# Swapping side chains in a nanobody against 3-dehydroquinate dehydratase

The target is 3-dehydroquinate dehydratase: MSRLLLLNGPNLGILGQREPEVYGKATLADIEAAVAQEVKDNGWDVVSVQRESEGELIQAIQSNYDTVGAIVNPGALMIAGWSLRDALANYPRPWIEVHLSNVWAREQFRHESVIAPLASGIVVGLGAYGYELAARALLNLTRD

The starting nanobody, numbered sequentially rather than by an antibody scheme: EVQLVESGGGLVQAGGSLRLSCVASGITVSESLLAWYRQPPGNERDWVATIYDTSIYYADSVKGRFTVSRDNAKNTLYLQMNSLEPEDTATYYCWDFFSDIWGQGTLVTVSS

Modelled complex:
């Protein structure tokens, strides 16, 4: 059974749970269900991991090298996630970086992501829908 | 508990300089992503500058005039403001990204 890895990083207690005008109202469970629905007809299951610790996210990546691809929302680790970057460099499949907000419409310090150069693609600014688009992108990238 | 306390605001003539301080407790300044924001009277809060590790970012409106620095021994973030203009008049806040804690602010007034 092929599996898609869905990673959501730490917000250190704040990311994704407040500022609904920035991040929307969708819950992690809503996102997981939407991604599962997108990949269901292709026979993929979803392994969803959300952790507050960078180390635990690294362990999740290392424990899931047998997945066919990944969707990664790094949260604040887009700025500080140099160890996460090293772990993703070893991930052997395509993966898509996702942000709920359009980070380029926000402060300049959000315009660079330490993991983005390693991603197969990036989706920003489309709220929870961006995860569905990332799932569709991975179905396309892994075709054949 | 994270606390940030700004100081150093005041009245200054256009073209002058002022240094703001933000004393932190509950976090270590050298390990934090810290920023300065400002709120002009009657307006929204605007980003000014951010420091994290060795990277420093400035808003275009202050680049070349403002400098962020830290004193790790005093656990203090600084904003050196040079060539001040009346448009720089605002309440200045420091902010810690990881805790999402704001200081109470310090008022800077730049007279023409």
């Amino acid at each position: 059974m092929s599996r898609l890895l869905l990673l959501n990083g730490p917000n250190l207690g704040i990311l994704g749970q407040r500022e609904p005008e920035v991040y929307g109202k969708a819950t992690l469970a809503d996102i997981e269900a939407a991604v599962a629905q997108e990949v269901k007809d292709n026979g993929w299951d979803v392994v969803s991991v959300q952790r507050e610790s960078e180390g635990e996210l690294i362990q999740a990546i290392q424990s899931n090298y047998d997945t066919v691809g990944a969707i990664v929302n790094p949260g604040a680790l887009m700025i500080a996630g140099w160890s996460l970057r090293d772990a993703l460099a070893n991930y052997p499949r395509p993966w898509i970086e996702v942000h709920l907000s359009n980070v380029w419409a926000r402060e300049q310090f959000r315009h660079e992501s330490v993991i983005a150069p390693l991603a197969s693609g990036i989706v920003v600014g489309l709220g929870a829908y961006g995860y569905e688009l990332a799932a569709r992108a991975l179905l396309n990238l892994t075709r054949d | 508990e994270v606390q940030l306390v700004e100081s150093g605001g005041g009245l200054v003539q256009a073209g002058g300089s002022l240094r703001l301080s933000c004393v932190a407790s509950g976090i270590t300044v050298s390990e934090s992503l810290l920023a300065w924001y400002r709120q002009p009277p009657g307006n929204e809060r605007d980003w000014v500058a951010t420091i994290y590790d060795t990277s420093i970012y400035y808003a275009d409106s202050v680049k070349g005039r403002f400098t962020v620095s830290r004193d790790n021994a005093k656990n203090t973030l600084y904003l050196q403001m040079n060539s001040l203009e009346p448009e720089d008049t605002a309440t200045y806040y420091c902010w810690d990204f990881f805790s999402d804690i704001w200081g109470q602010g310090t008022l800077v007034t730049v007279s023409s």

Every structure and change in binding here is computed, not measured.

## Y52→I

Problem: The binder's Y52, in CDR2, rests against target I79 and A80. Characterise the effect of Y52→I on binding.

Solution: Unfavourable: predicted binding suffers, and the starting design remains the current lead. No reliable pose emerges, but isoleucine may cover this patch less well than a flat ring.

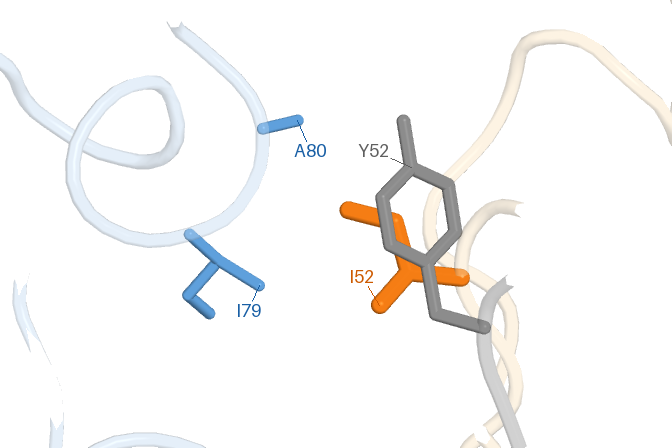
Y52→I beside target I79 and A80, with the old side chain gray, the new one orange and target residues blue. These views use one predicted model apiece and draw its polar contacts as dashes; the discussion ignores those that don't recur across predictions.

## F98→K

Problem: The binder's F98, in CDR3, touches target A76 and A80. Might the F98→K variant bind more poorly?

Solution: Yes, poorer binding is expected. The variant cannot be placed with confidence; a charged lysine probably suits two nonpolar alanines badly.

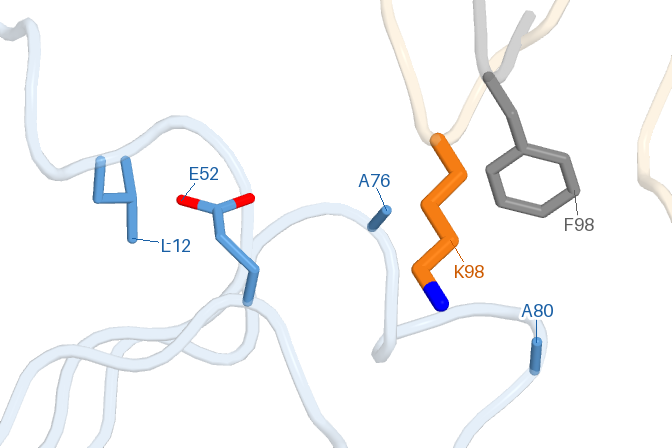
F98→K with target L12, E52, A76 and A80.

## Y57→F + S99→T

Problem: The binder's Y57, in CDR2, leans on target F109, while its S99, in CDR3, has no lasting contact. Does Y57→F + S99→T make a weaker binder?

Solution: No, predicted binding is about the same, and the current lead stays. F57 touches target I79 and F109, and T99 finds no partner. The pose shifts, parting binder W95 from target F109 and binder F97 from target I79, so gains and losses may cancel.

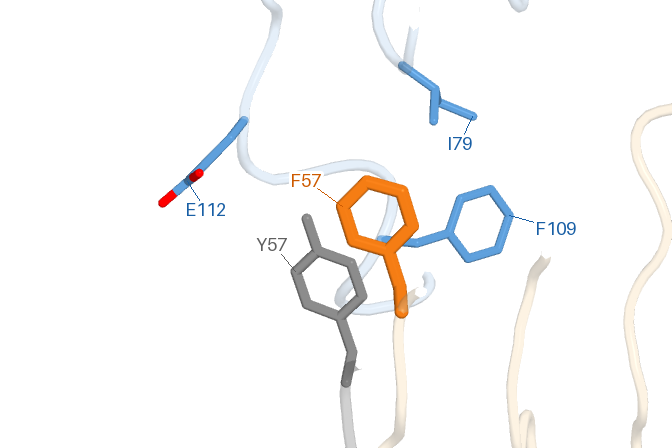
Y57→F with target I79, F109 and E112.

## Y52→V

Problem: The binder's Y52 covers target I79 and A80. How does Y52→V change affinity?

Solution: It is predicted to lower it, leaving the pose uncertain. Like isoleucine, valine is branched and probably lacks the ring's reach.

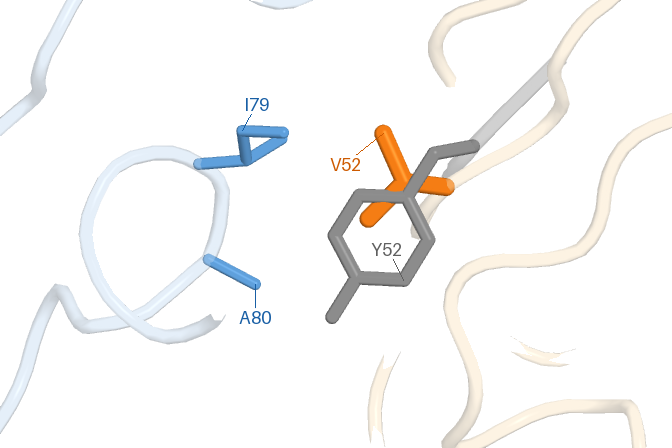
Y52→V with target I79 and A80.

## L33→R + T50→S

Problem: The binder's L33, in CDR1, meets target I79 and F109, and its T50, in CDR2, also meets F109. Would L33→R + T50→S hurt the binder's grip?

Solution: Yes, it is expected to weaken binding. No dependable pose results. Either a charge beside hydrophobic residues or the loss of threonine's methyl group could be responsible.

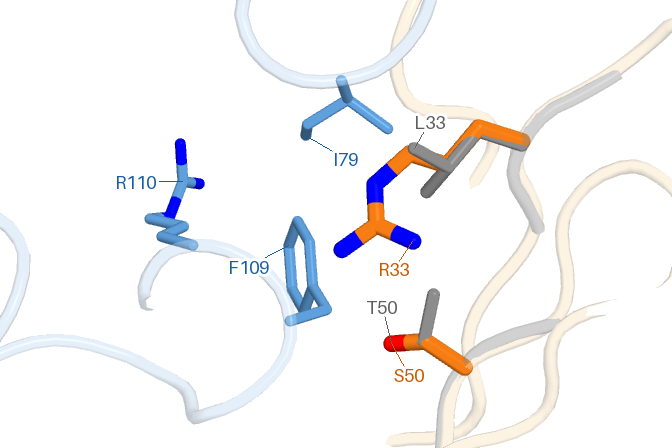
L33→R + T50→S, laid onto the earlier pose, with target I79, F109 and R110.

## L33→F

Problem: The binder's L33 sits against target I79 and F109. What does L33→F do to affinity?

Solution: It reduces predicted affinity, with no clear pose. Phenylalanine is still hydrophobic, so its bulk or shape may be the trouble.

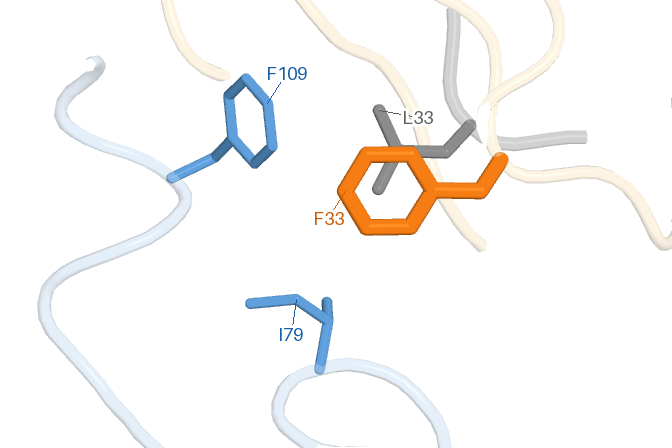
L33→F with target I79 and F109.

## Y57→N + F97→S

Problem: The binder's Y57 touches target F109, and its F97, in CDR3, spans target A76, I79 and F109. Characterise the effect of Y57→N + F97→S.

Solution: Unfavourable: modelled binding suffers, and the pose is unresolved. Trading two rings for small polar groups probably strips away hydrophobic contact, though neither swap can be singled out.

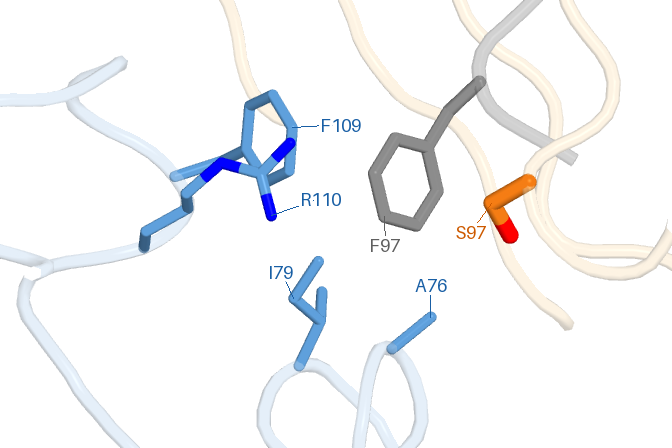
F97→S with target A76, I79, F109 and R110.

## F97→K

Problem: The binder's F97 lies among target A76, I79 and F109. Might the F97→K variant bind more poorly?

Solution: Yes, poorer binding is expected. There is no trustworthy pose, but burying a charge among these nonpolar residues is likely to be costly.

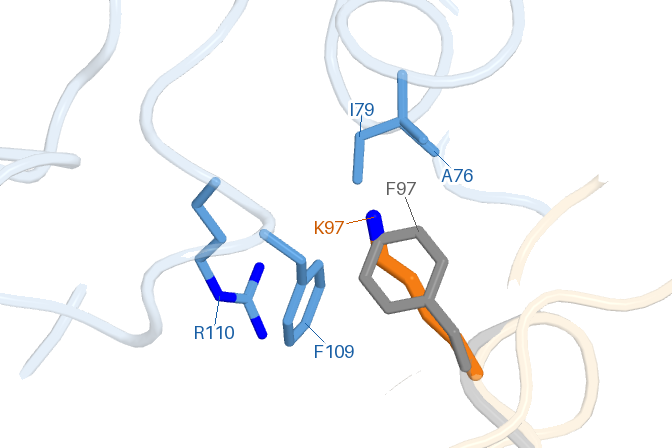
F97→K, laid onto the earlier pose, with target A76, I79, F109 and R110.

## F97→Y

Problem: The binder's F97 contacts target A76, I79 and F109. Does F97→Y make a weaker binder?

Solution: No, a stronger one is predicted, and this becomes the current lead. Y97 keeps target A76 and I79 but loses F109, so the contacts do not explain the gain.

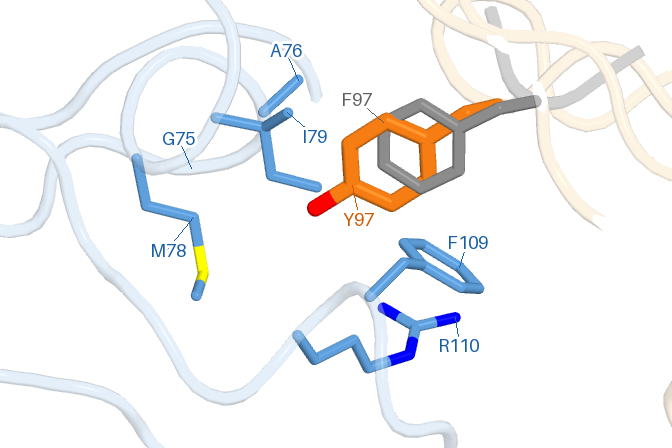
F97→Y with target G75, A76, M78, I79, F109 and R110.

## Y52→F + Y97→F

Problem: The binder's Y52 touches target I79 and A80, and its Y97 touches target A76 and I79. How does Y52→F + Y97→F change affinity?

Solution: Computed affinity falls, and no convincing pose appears. Both hydroxyls are gone; undoing the earlier gain at 97 is a plausible cause.

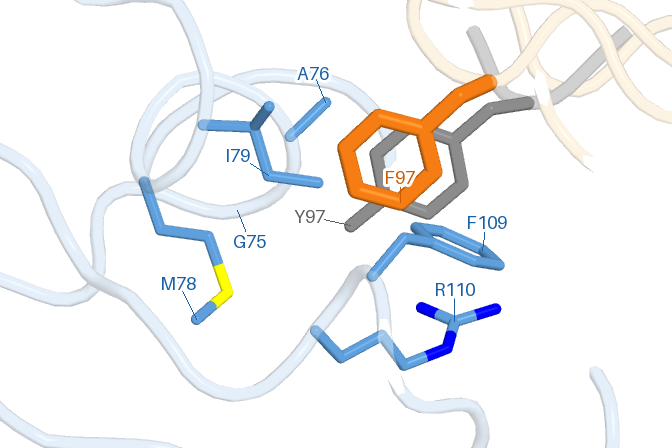
Y97→F with target G75, A76, M78, I79, F109 and R110.

## Y97→W + S99→D

Problem: The binder's Y97 rests on target A76 and I79, while its S99 has no regular partner. Would Y97→W + S99→D hurt the grip?

Solution: Yes, weaker binding is predicted. W97 touches target G75, A76, F109 and R110, and D99 makes a backbone hydrogen bond to target R18. Binder Y52, F98 and D100 gain target A76, P10 and E19, respectively. However, binder L33 and W95 lose target F109, and binder F98 loses target A80. The rearrangement may cost more than it adds.

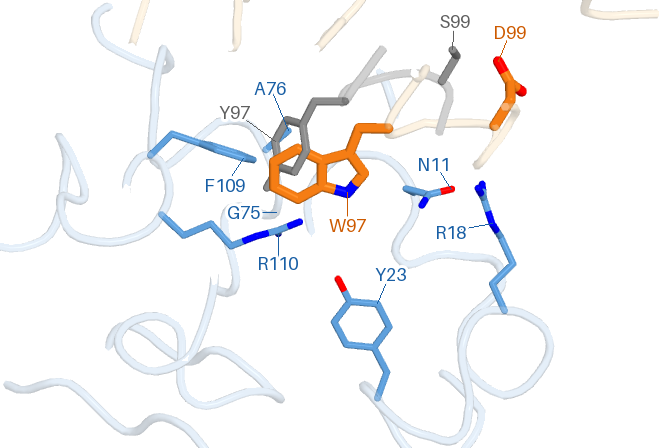
Y97→W + S99→D with target residues including R18, G75, A76, F109 and R110.

## Y57→R

Problem: The binder's Y57 lies against target F109. What does Y57→R do to affinity?

Solution: It sharply reduces predicted affinity. With no reliable pose the cause is unclear, though in this setting arginine may fail to replace the ring's packing.

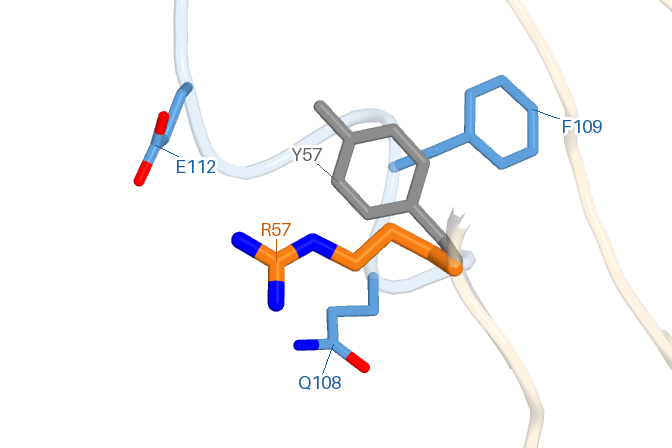
Y57→R, laid onto the earlier pose, with target Q108, F109 and E112.

## Y52→F

Problem: The binder's Y52 still meets target I79 and A80. Characterise the effect of Y52→F alone.

Solution: Neutral: predicted binding is essentially unaltered, and the current lead keeps Y52. F52 makes the same contacts, suggesting that the ring matters more than the hydroxyl. This also points to position 97 as the cause of the loss in Y52→F + Y97→F.

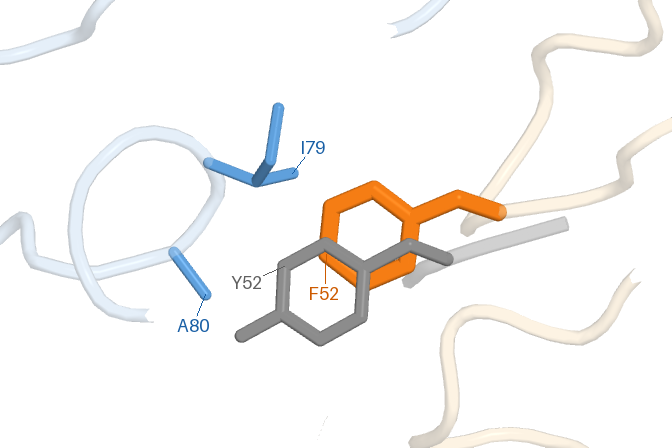
Y52→F with target I79 and A80.

## W95→D + S99→T

Problem: In CDR3, the binder's W95 touches target F109, while its S99 holds no steady contact. Might W95→D + S99→T bind more poorly?

Solution: Yes, much poorer binding is expected, with no settled pose. S99→T appears earlier in a neutral pair, so suspicion falls on replacing a large ring with a charge beside target F109.

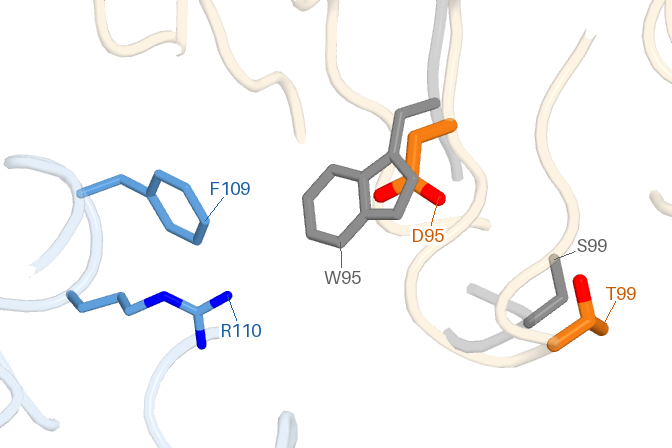
W95→D + S99→T with target F109 and R110.

## T50→L + D100→N

Problem: The binder's T50 touches target F109. Its D100, in CDR3, forms a salt bridge with target R18 but lies near the like-charged E19. Does T50→L + D100→N make a weaker binder?

Solution: No, a stronger one is predicted, and both swaps join Y97 in the current lead. L50 reaches target I79 and F109, while N100 gives up the salt bridge and hydrogen-bonds to target E19. Added hydrophobic contact, relief of repulsion or both may help.

Neighbours adjust too. Binder Y57 leaves target F109 for I79, hydrogen-bonding to its backbone, and binder Y52 gains target A76. Binder L33 and Y97 lose target F109 and I79, respectively.

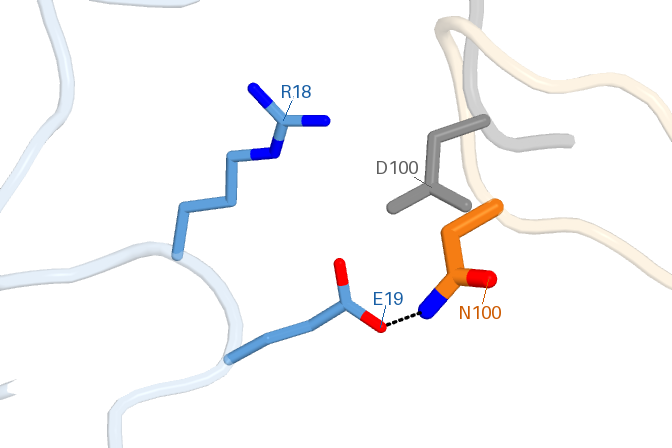
D100→N with target R18 and E19.

## Y97→R

Problem: The binder's Y97 now touches only target A76. How does Y97→R change affinity?

Solution: It greatly lowers computed affinity, and the variant cannot be placed reliably. As with lysine, a flexible, charged chain seems a poor substitute for this ring.

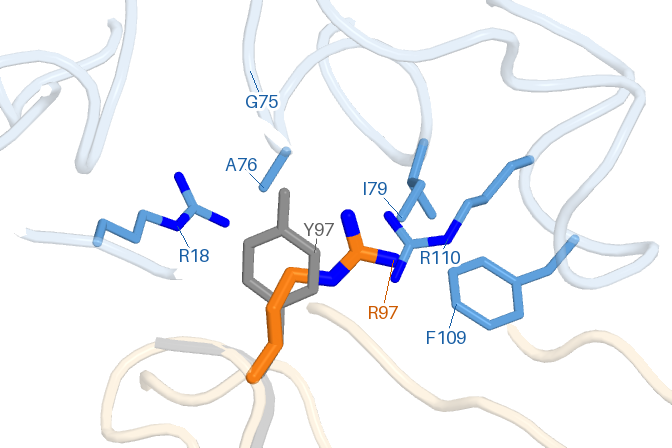
Y97→R, laid onto the earlier pose, with target residues including A76, I79, F109 and R110.

## Y57→R alongside L50 and N100

Problem: The binder's Y57 now lies against target I79 and hydrogen-bonds to its backbone. Would Y57→R hurt the grip?

Solution: No, a large improvement is predicted, making this the current lead. R57 touches target I79, F109 and E112 and hydrogen-bonds to the backbones of the latter two. Binder S55 gains contact with target I79 and A80, including a hydrogen bond to the I79 backbone.

The same swap fares far worse without T50→L + D100→N, so one or both probably let arginine settle where its stem can pack and its tip can donate hydrogen bonds.

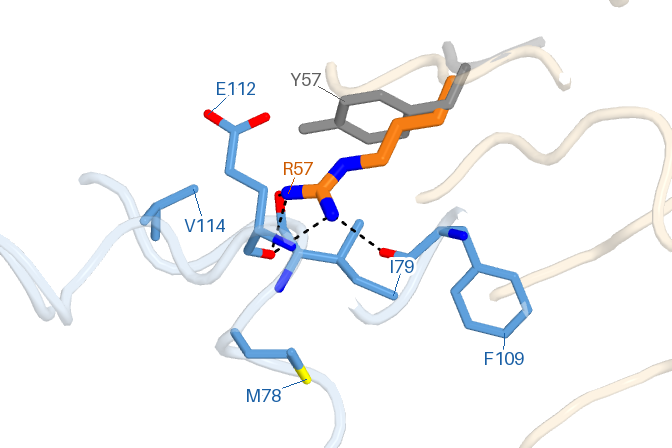
Y57→R with target M78, I79, F109, E112 and V114.

## What this target wants

The best design carries T50→L + Y57→R + F97→Y + D100→N and is predicted to bind far better than the start, with a confidently modelled interface: EVQLVESGGGLVQAGGSLRLSCVASGITVSESLLAWYRQPPGNERDWVALIYDTSIRYADSVKGRFTVSRDNAKNTLYLQMNSLEPEDTATYYCWDYFSNIWGQGTLVTVSS

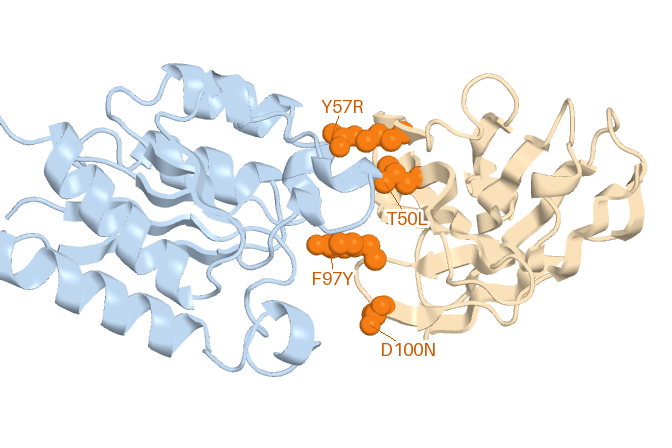
The final complex, with the target pale blue, the binder pale orange and changed side chains as orange spheres.

The predictions favour covering target A76, I79, A80 and F109 with nonpolar surface. On the binder, that means a ring at 52, tyrosine at 97 and phenylalanine at 98, which ends up against target P10, N11 and A76. Leucine at 50 and asparagine at 100 are favoured as a pair, although N100 has no steady final contact. With that pair present, arginine is favoured at 57, where it bonds to the target's backbone.

The unchanged framework also contributes contacts: binder Y37 and D60 hydrogen-bond to target E107 and Q108, respectively, and binder W47 lies across target E107 to F109.

The predictions disfavour branched aliphatic residues at binder position 52, phenylalanine at 33 and positive charge at 97 or 98. Charges at 33 and 95 also look risky, though each is tested only in a pair.